# Substitutions in a minibinder against GldH

Target, the gliding motility lipoprotein GldH from Bacteroidota: MRRVVLLFLIIASLAACDRNRIFESYEEIHKDGWGKDTVLVFNFDIQDTVQAHNLYINLRNKGNYPYSNIWLFLSVDSPDGTSLPDTVEFTLADNAGKWLGSGLGDLFDNQFIYRSNVYFPQRGTYQFNMQHGMRNEMLEGIRDVGIRVEKRK

Starting binder, 64 residues: MEVYRKEKEYVTYYLYFKNGELVDFELKSNITGRTNGNKPKADKKSLEYIKSLPFTDLVLIESE

A model of the two together, with the target as the first chain:
């Protein structure tokens, strides 16, 4: 009896913690790899221009990914069409080659902080664009890539 | 060939020009020291992205 009530409260608390989610989505990468010409596009709406937000990049790699890192070419397009490009590198494995992502089997879930405590000064639809910055024409071993936008208290 | 450098907070760019045209680039993490490699040469799409960046004050570090 007590354990069932405690489990329900834990589940409800986890659901309440996700109340700050504005947007979270993944794009699945084609089984043949992430092509250099493939730009992943994520559209999200912002209505509160005085609320701070955190932006995360989510990435799930498979055990056959051949590198310990990944370079990403990013841009964020504001509703007025202004584009802010950015180039980032994230670590997927430690120096011993152990995958840093969490998960079971051959799928490793990574969540990277991209920007914290940022404001979106325009109300409307923002577009987050992402392409890989590795030298491969086809980058194998990435299952999916996503972003998360959440309110920061 | 001319090599230019742009240092930003987290990334250093090395830009390779031949006859005034960008022909390759290298990214170096200021955090980890890792690069995106240099062979094979950068593809057309990556070059277009790098050309689109609003670089100012590029520093010439090598010329031949």
């Amino acid at each position: 009896m007590r354990r069932v009530v405690l489990l329900f409260l834990i589940i409800a608390s986890l659901a309440a913690c996700d109340r700050n989610r504005i947007f979270e989505s993944y794009e699945e990468i084609h089984k043949d790899g992430w092509g250099k010409d493939t730009v992943l596009v994520f559209n999200f709406d912002i209505q509160d221009t005085v609320q701070a937000h955190n932006l995360y990049i989510n990435l799930r790699n498979k055990g056959n990914y051949p590198y310990s890192n990944i370079w990403l070419f990013l841009s964020v397009d504001s509703p007025d069409g202004t584009s802010l490009p950015d180039t980032v590198e994230f670590t997927l494995a430690d120096n011993a080659g152990k995958w840093l992502g969490s998960g079971l089997g051959d799928l490793f879930d990574n969540q990277f902080i991209y920007r914290s405590n940022v404001y979106f000064p325009q109300r409307g639809t923002y577009q987050f664009n992402m392409q890989h910055g590795m030298r491969n024409e086809m980058l194998e071993g990435i299952r999916d890539v996503g972003i998360r936008v959440e309110k920061r208290k | 060939m001319e090599v230019y450098r742009k240092e930003k907070e987290y990334v250093t760019y090395y830009l390779y020009f031949k006859n005034g045209e960008l022909v390759d680039f290298e990214l170096k993490s200021n955090i980890t020291g890792r690069t995106n490699g240099n062979k094979p040469k950068a593809d057309k799409k990556s070059l277009e992205y790098i050309k689109s960046l609003p670089f100012t004050d590029l520093v010439l570090i090598e010329s031949e």

The site centred on the target's strand residues Trp71 and Phe73, covered by binder Val11, Phe25, Leu27 and their neighbours. Around them lay the target's polar Ser68, Asn69, Thr87 and Glu89, and two basic loop residues, Lys36 and Arg135. All structures and binding outcomes here were computed rather than measured. Each step was made on, and compared with, the best design so far, called the template.

Step 1. The predicted verdict on the D24Q, F25R, N36D variant was detrimental. In the template, binder Asp24 formed a salt bridge with target Arg135, while Phe25 and Asn36 lay against target Phe73 and Trp71. The variant could not be placed reliably. Losing the salt bridge and putting charges beside aromatic rings were both plausible costs.

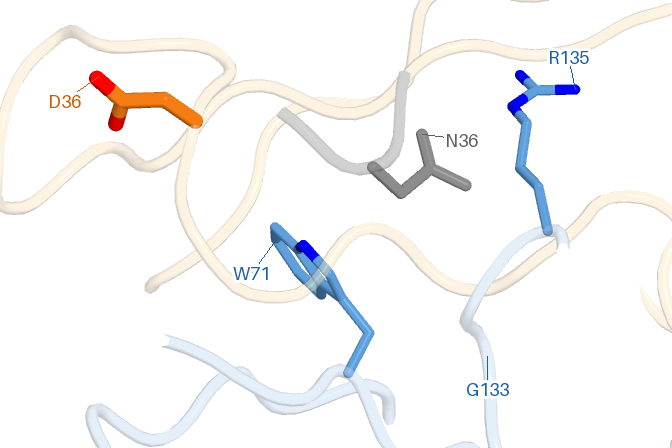
N36D overlaid on the template's pose, with the old side chain gray, the new one orange, and target Trp71, Gly133 and Arg135 blue. These views use one predicted model apiece and draw its polar contacts as dashes; a bond that most other predictions lack is treated as absent in the text.

Step 2. Applied to this binder, P40D was predicted to be about neutral for binding. Proline and aspartate both hydrogen-bonded to target Arg135 through the binder's backbone, which may explain why the exchange mattered little. The template kept proline.

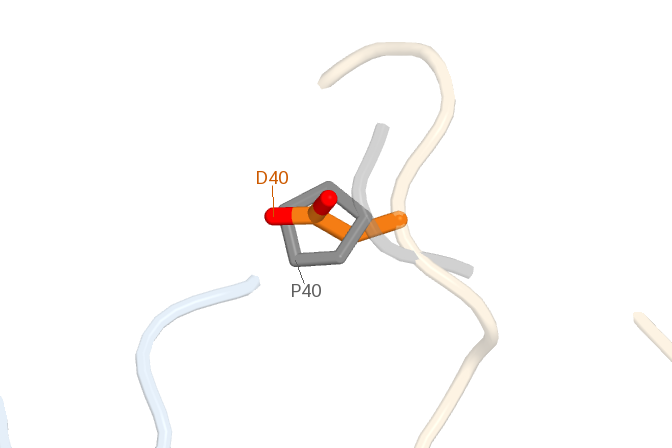
P40D in the binder, with no target residue close enough to be drawn.

Step 3. What Y13K and Y49F did to predicted binding was weaken it. Both binder tyrosines had hydrogen-bonded to target Thr87, and Tyr49 also reached the backbone of target Leu74 and Asp86. The pair removed both hydroxyls and one aromatic ring. No dependable complex emerged, and this step alone could not apportion the loss.

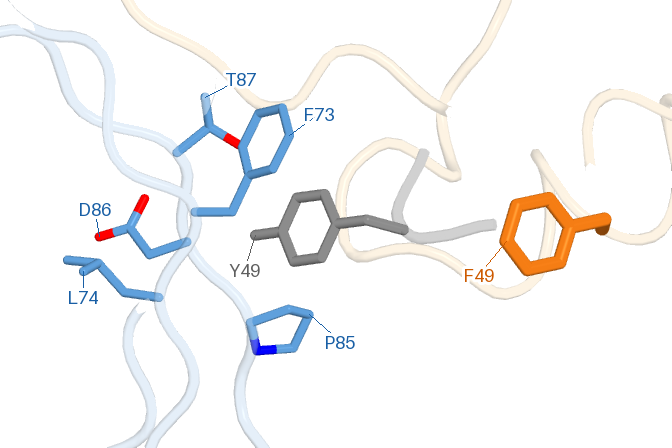
Y49F overlaid on the template's pose, with target Phe73, Leu74, Pro85, Asp86 and Thr87.

Step 4. The R34L, S46V variant lost predicted affinity. Binder Arg34 had made a salt bridge with target Glu89 and hydrogen bonds to target Ser68 and Thr91, while binder Ser46 bonded to target Lys36. Hydrocarbon side chains can supply none of these, a likely reason for the loss, although the variant's placement was uncertain.

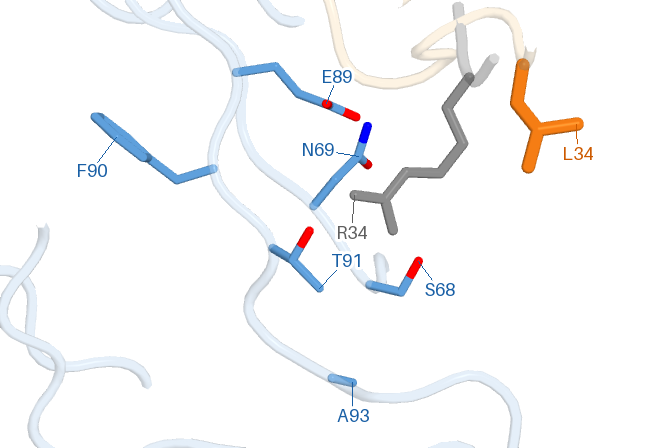
R34L overlaid on the template's pose, near target Ser68, Asn69, Glu89 and Thr91.

Step 5. Variant K28R, S29T behaved in the model as a compromised binder. Binder Lys28 had only grazed target Trp71, whereas Ser29 rested on that ring and hydrogen-bonded to target Glu89. Both substitutions were conservative. Threonine's extra methyl may have crowded the ring, but there was no trustworthy structure to confirm this or to clear the arginine.

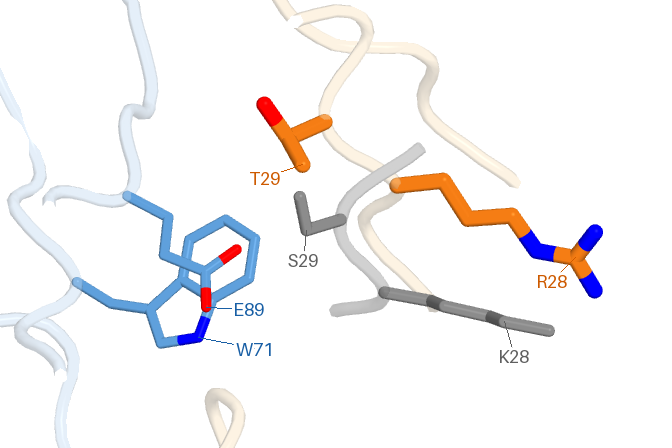
S29T and K28R with target Trp71 and Glu89.

Step 6. For S29P, the computed verdict was detrimental. Proline removed the hydroxyl available to target Glu89 beside Trp71, and it also fits poorly within a strand because it lacks a backbone amide hydrogen. Either effect could have mattered, and the binding geometry was left unresolved.

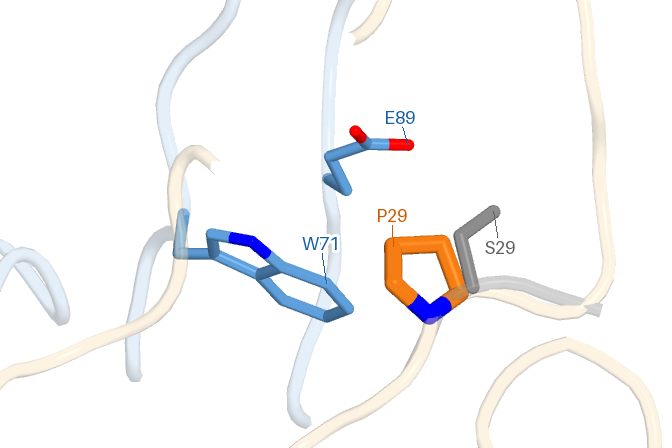
S29P overlaid on the template's pose, with target Trp71 and Glu89.

Step 7. Together, F25Q, E26I and P40F were predicted to be detrimental to binding. Binder Phe25 had leaned on target Phe73, Glu26 had skimmed target Arg135, and the Pro40 backbone had bonded to that arginine. The new contacts could not be established. Trading an aromatic contact for a polar amide was a reasonable suspect, though it was not tested alone.

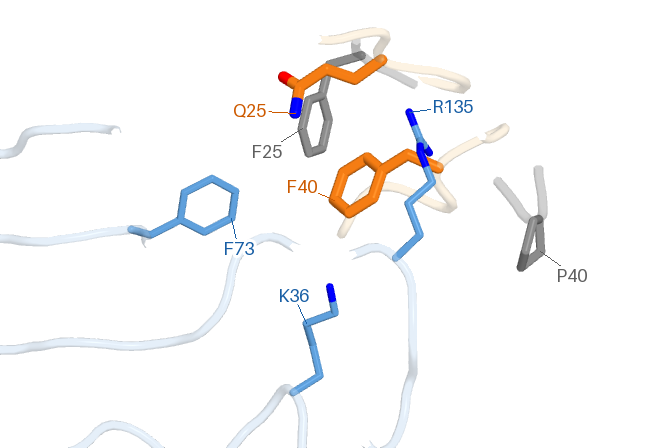
P40F and F25Q overlaid on the template's pose, with target Lys36, Phe73 and Arg135.

Step 8. The effect of F25A alone was to weaken modelled binding. Alanine could in principle keep the backbone hydrogen bond to target Arg135, but offered little to cover target Phe73. The variant found no convincing position on the target, suggesting that the binder's ring itself mattered. The starting design remained the template.

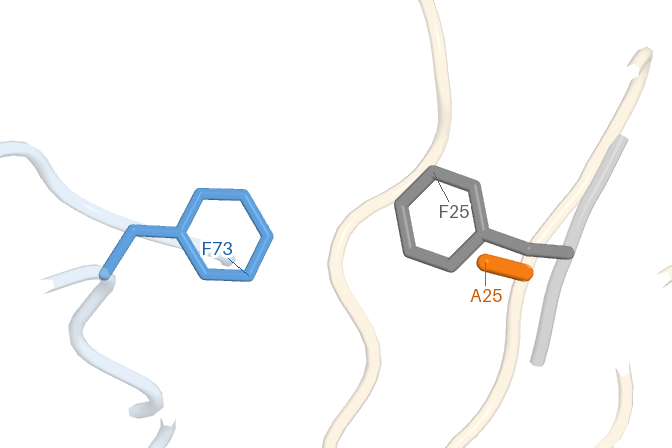
F25A overlaid on the template's pose, beside target Phe73.

Step 9. The R34K, K39E, A42I variant gained a great deal of predicted affinity and became the template. Binder Lys34 kept arginine's contacts with target Ser68 and Asn69 but gave up Glu89 and Thr91. Binder positions 39 and 42 had hardly reached target Arg135. Now Glu39 bonded to it through the backbone and lay against both it and target Asn136, while Ile42 also pressed on the arginine.

Elsewhere, binder Thr35 gained a backbone bond to target Asn69 and binder Asn36 met target Met134, while binder Tyr49 and Ile50 lost contact with target Leu74 and Phe73, respectively. A closer, less positive surround for Arg135 plausibly helped, but no substitution was isolated.

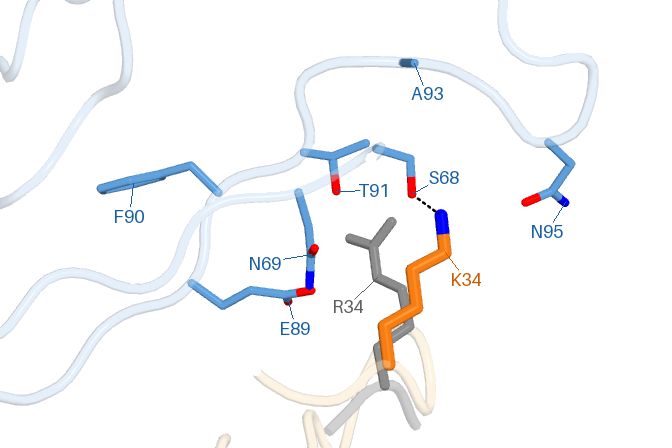
R34K near target Ser68, Asn69, Glu89 and Thr91.

Step 10. Variant K28A, N36Q was modelled as a severely compromised binder. Binder Lys28 had been marginal, but Asn36 had nestled against target Trp71 and Met134 and hydrogen-bonded to the backbone of target Gly133 and Arg135. Glutamine's extra methylene may have displaced the amide from this close fit, though no reliable arrangement was obtained to show it.

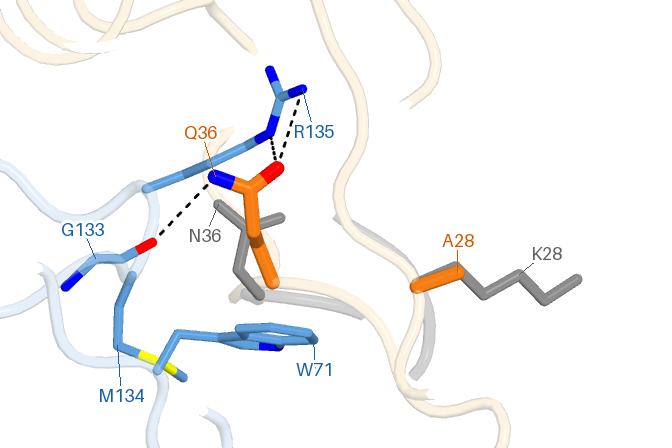
N36Q and K28A with target Trp71, Gly133, Met134 and Arg135.

Step 11. Applied to the template, L27V and P40L were predicted to be highly detrimental. Binder Leu27 had spanned target Trp71 and Phe73, and the Pro40 backbone had bonded to target Arg135. The variant's position was uncertain. Valine may have been too short to reach both rings, and replacing proline may have loosened the loop.

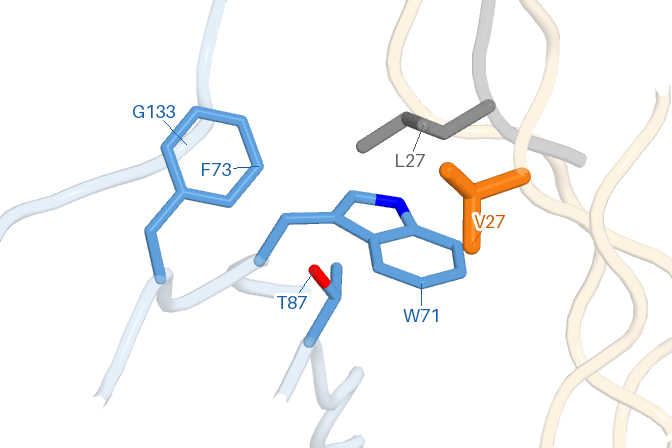
L27V with target Trp71, Phe73, Thr87 and Gly133.

Step 12. What Y49F alone did to predicted binding was strengthen it, and it was carried forward. Binder Tyr49 had touched target Phe73 and Pro85 and hydrogen-bonded to target Thr87 and the Asp86 backbone. Phe49 lost those bonds but lay against target Phe73, Leu74, Pro85 and Asp86, and binder Ile50 regained Phe73. Closer nonpolar contact apparently outweighed the hydroxyl. This cast suspicion on Y13K in step 3, although the templates differed.

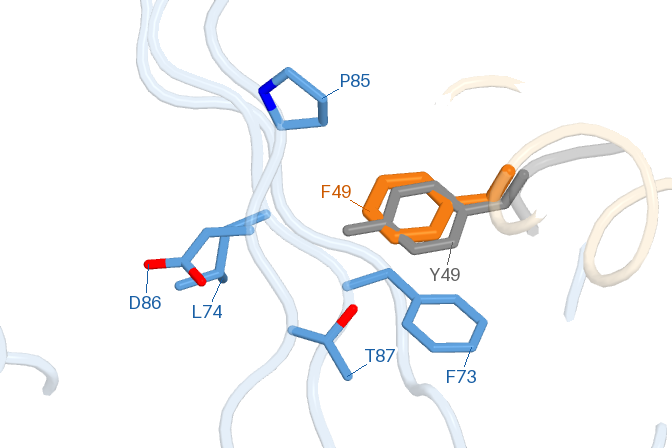
Y49F with target Phe73, Leu74, Pro85, Asp86 and Thr87.

Step 13. The K34T, K45H, L53K variant lost much of its computed affinity. Binder Lys34 had engaged target Ser68 and Asn69, Lys45 had rested on target Asp37, and Leu53 on target Pro85. No credible complex was produced. Threonine's short reach and a new charge beside the target's proline were both possible causes.

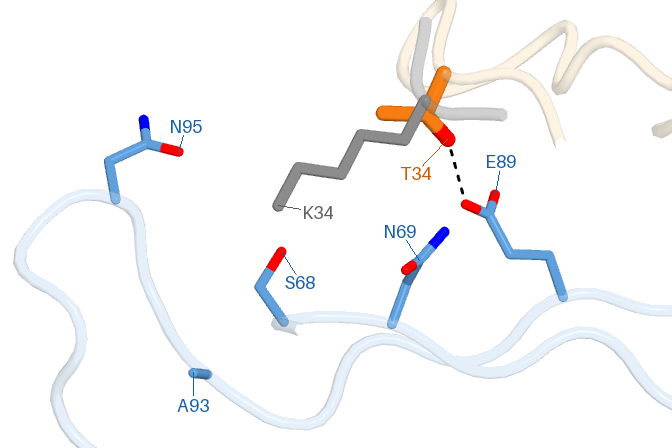
K34T near target Ser68, Asn69 and Glu89.

Step 14. The predicted verdict on F49V was strongly detrimental. The binder's Phe49 ring had covered the patch formed by target Phe73, Leu74, Pro85 and Asp86, and the valine variant could not be positioned with confidence. Being nonpolar was apparently insufficient, perhaps because valine is smaller and less suited to a helix.

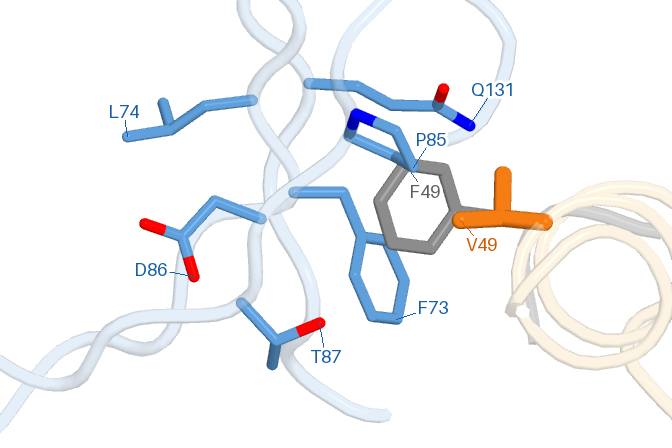
F49V near target Phe73, Leu74, Pro85 and Asp86.

Step 15. In combination, K34L, E39D and K41N were predicted to be very harmful to binding. Binder Leu34 still met target Asn69 but lost the hydrogen bond to Ser68. The shorter Asp39 held on to target Arg135 but no longer reached Asn136, and binder position 41 stayed peripheral. Either lost contact could have contributed.

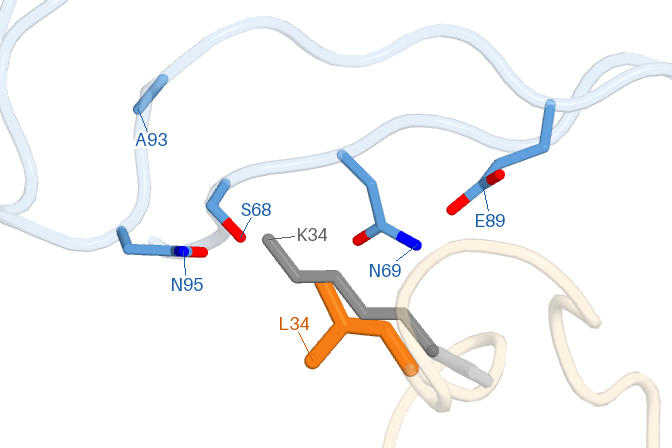
K34L near target Ser68, Asn69 and Glu89.

Step 16. The effect of L27A was to weaken modelled binding sharply. Binder Ala27 still touched target Trp71 but no longer reached Phe73, and binder Asn36 lost target Met134. New contacts from binder Ser46 to target Phe73 and binder Phe49 to target Thr87 did not compensate. Consistent with step 11, position 27 appeared to need enough length to bridge both rings.

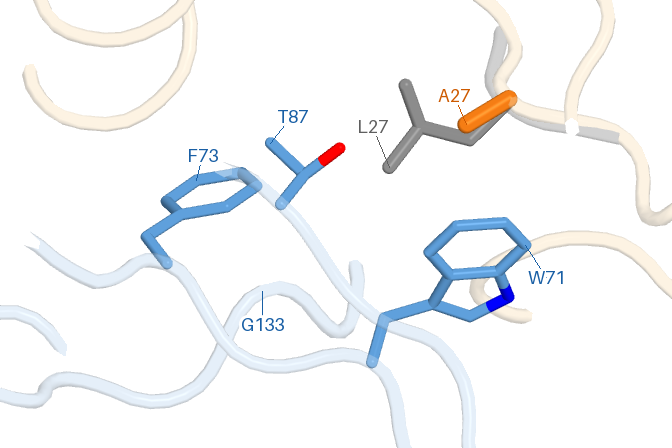
L27A with target Trp71, Phe73, Thr87 and Gly133.

Step 17. The K8E, V59E variant gained predicted affinity and became the template. Neither binder position had a persistent contact with the target before or after, so contacts did not explain the gain. The pair made the binder more negative, which might have suited a site bearing target Lys36 and Arg135.

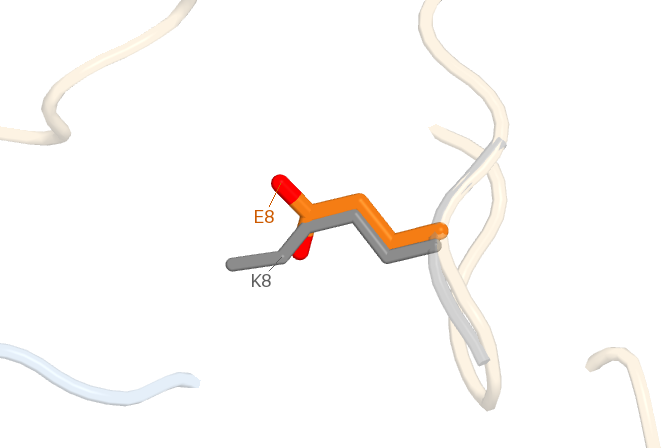
K8E in the binder, with no target residue close enough to be drawn.

Step 18. Variant N38K, K41E, I61V behaved in the prediction as a much poorer binder. Binder positions 38 and 41 stayed at the fringe of target Arg135, position 38 lost a glancing contact with target Tyr67, and position 61 made no lasting contact. Nearby, binder Thr35 lost its bond to target Asn69, and binder Asn36 lost target Gly133 and Met134. This suggested a disturbed loop, which new contacts from binder Leu27 and Ser29 to target Thr87 and Glu89 did not offset.

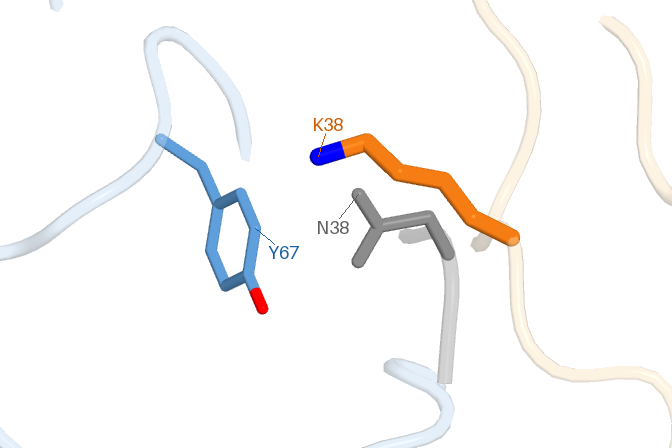
N38K beside target Tyr67.

The best design was the template from step 17, which carried K8E, R34K, K39E, A42I, Y49F and V59E. It had a confidently modelled interface and was predicted to bind far better than the start.

Final binder: MEVYRKEEEYVTYYLYFKNGELVDFELKSNITGKTNGNEPKIDKKSLEFIKSLPFTDLELIESE

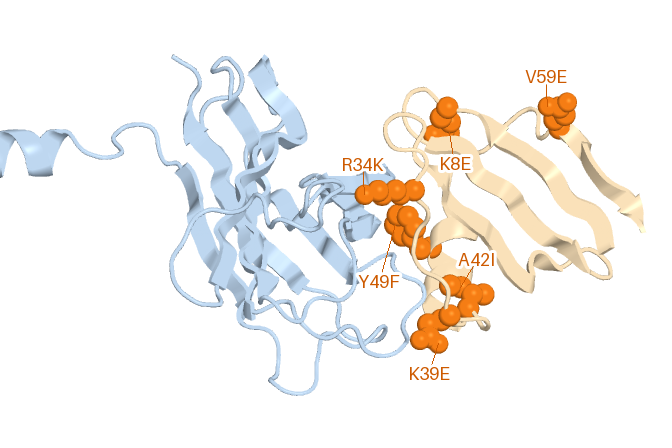
The whole final complex, with the target pale blue, the binder pale orange and the side chains that differ from the start as orange spheres.

The predictions favored substantial nonpolar cover for target Trp71 and Phe73: binder Leu27 across both rings, Phe25 against Phe73, and phenylalanine rather than tyrosine at binder position 49. Shrinking any of these three alone was harmful. At the polar rim, they favored keeping binder Tyr13 by target Thr87, Ser29 by target Glu89, Ser46 by target Lys36, and a long hydrogen-bond donor at position 34 by target Ser68, though this evidence came mostly from combined substitutions.

Around target Arg135, the preferred binder offered acidic Asp24 and Glu39, nonpolar Ile42, and a loop with backbone hydrogen bonds and a closely fitted Asn36, again judged from grouped changes. Glutamates at binder positions 8 and 59 helped as a pair. The predictions argued against proline at binder position 29, new charges against the target's aromatic rings, and loop changes that drew binder Thr35 and Asn36 out of their contacts.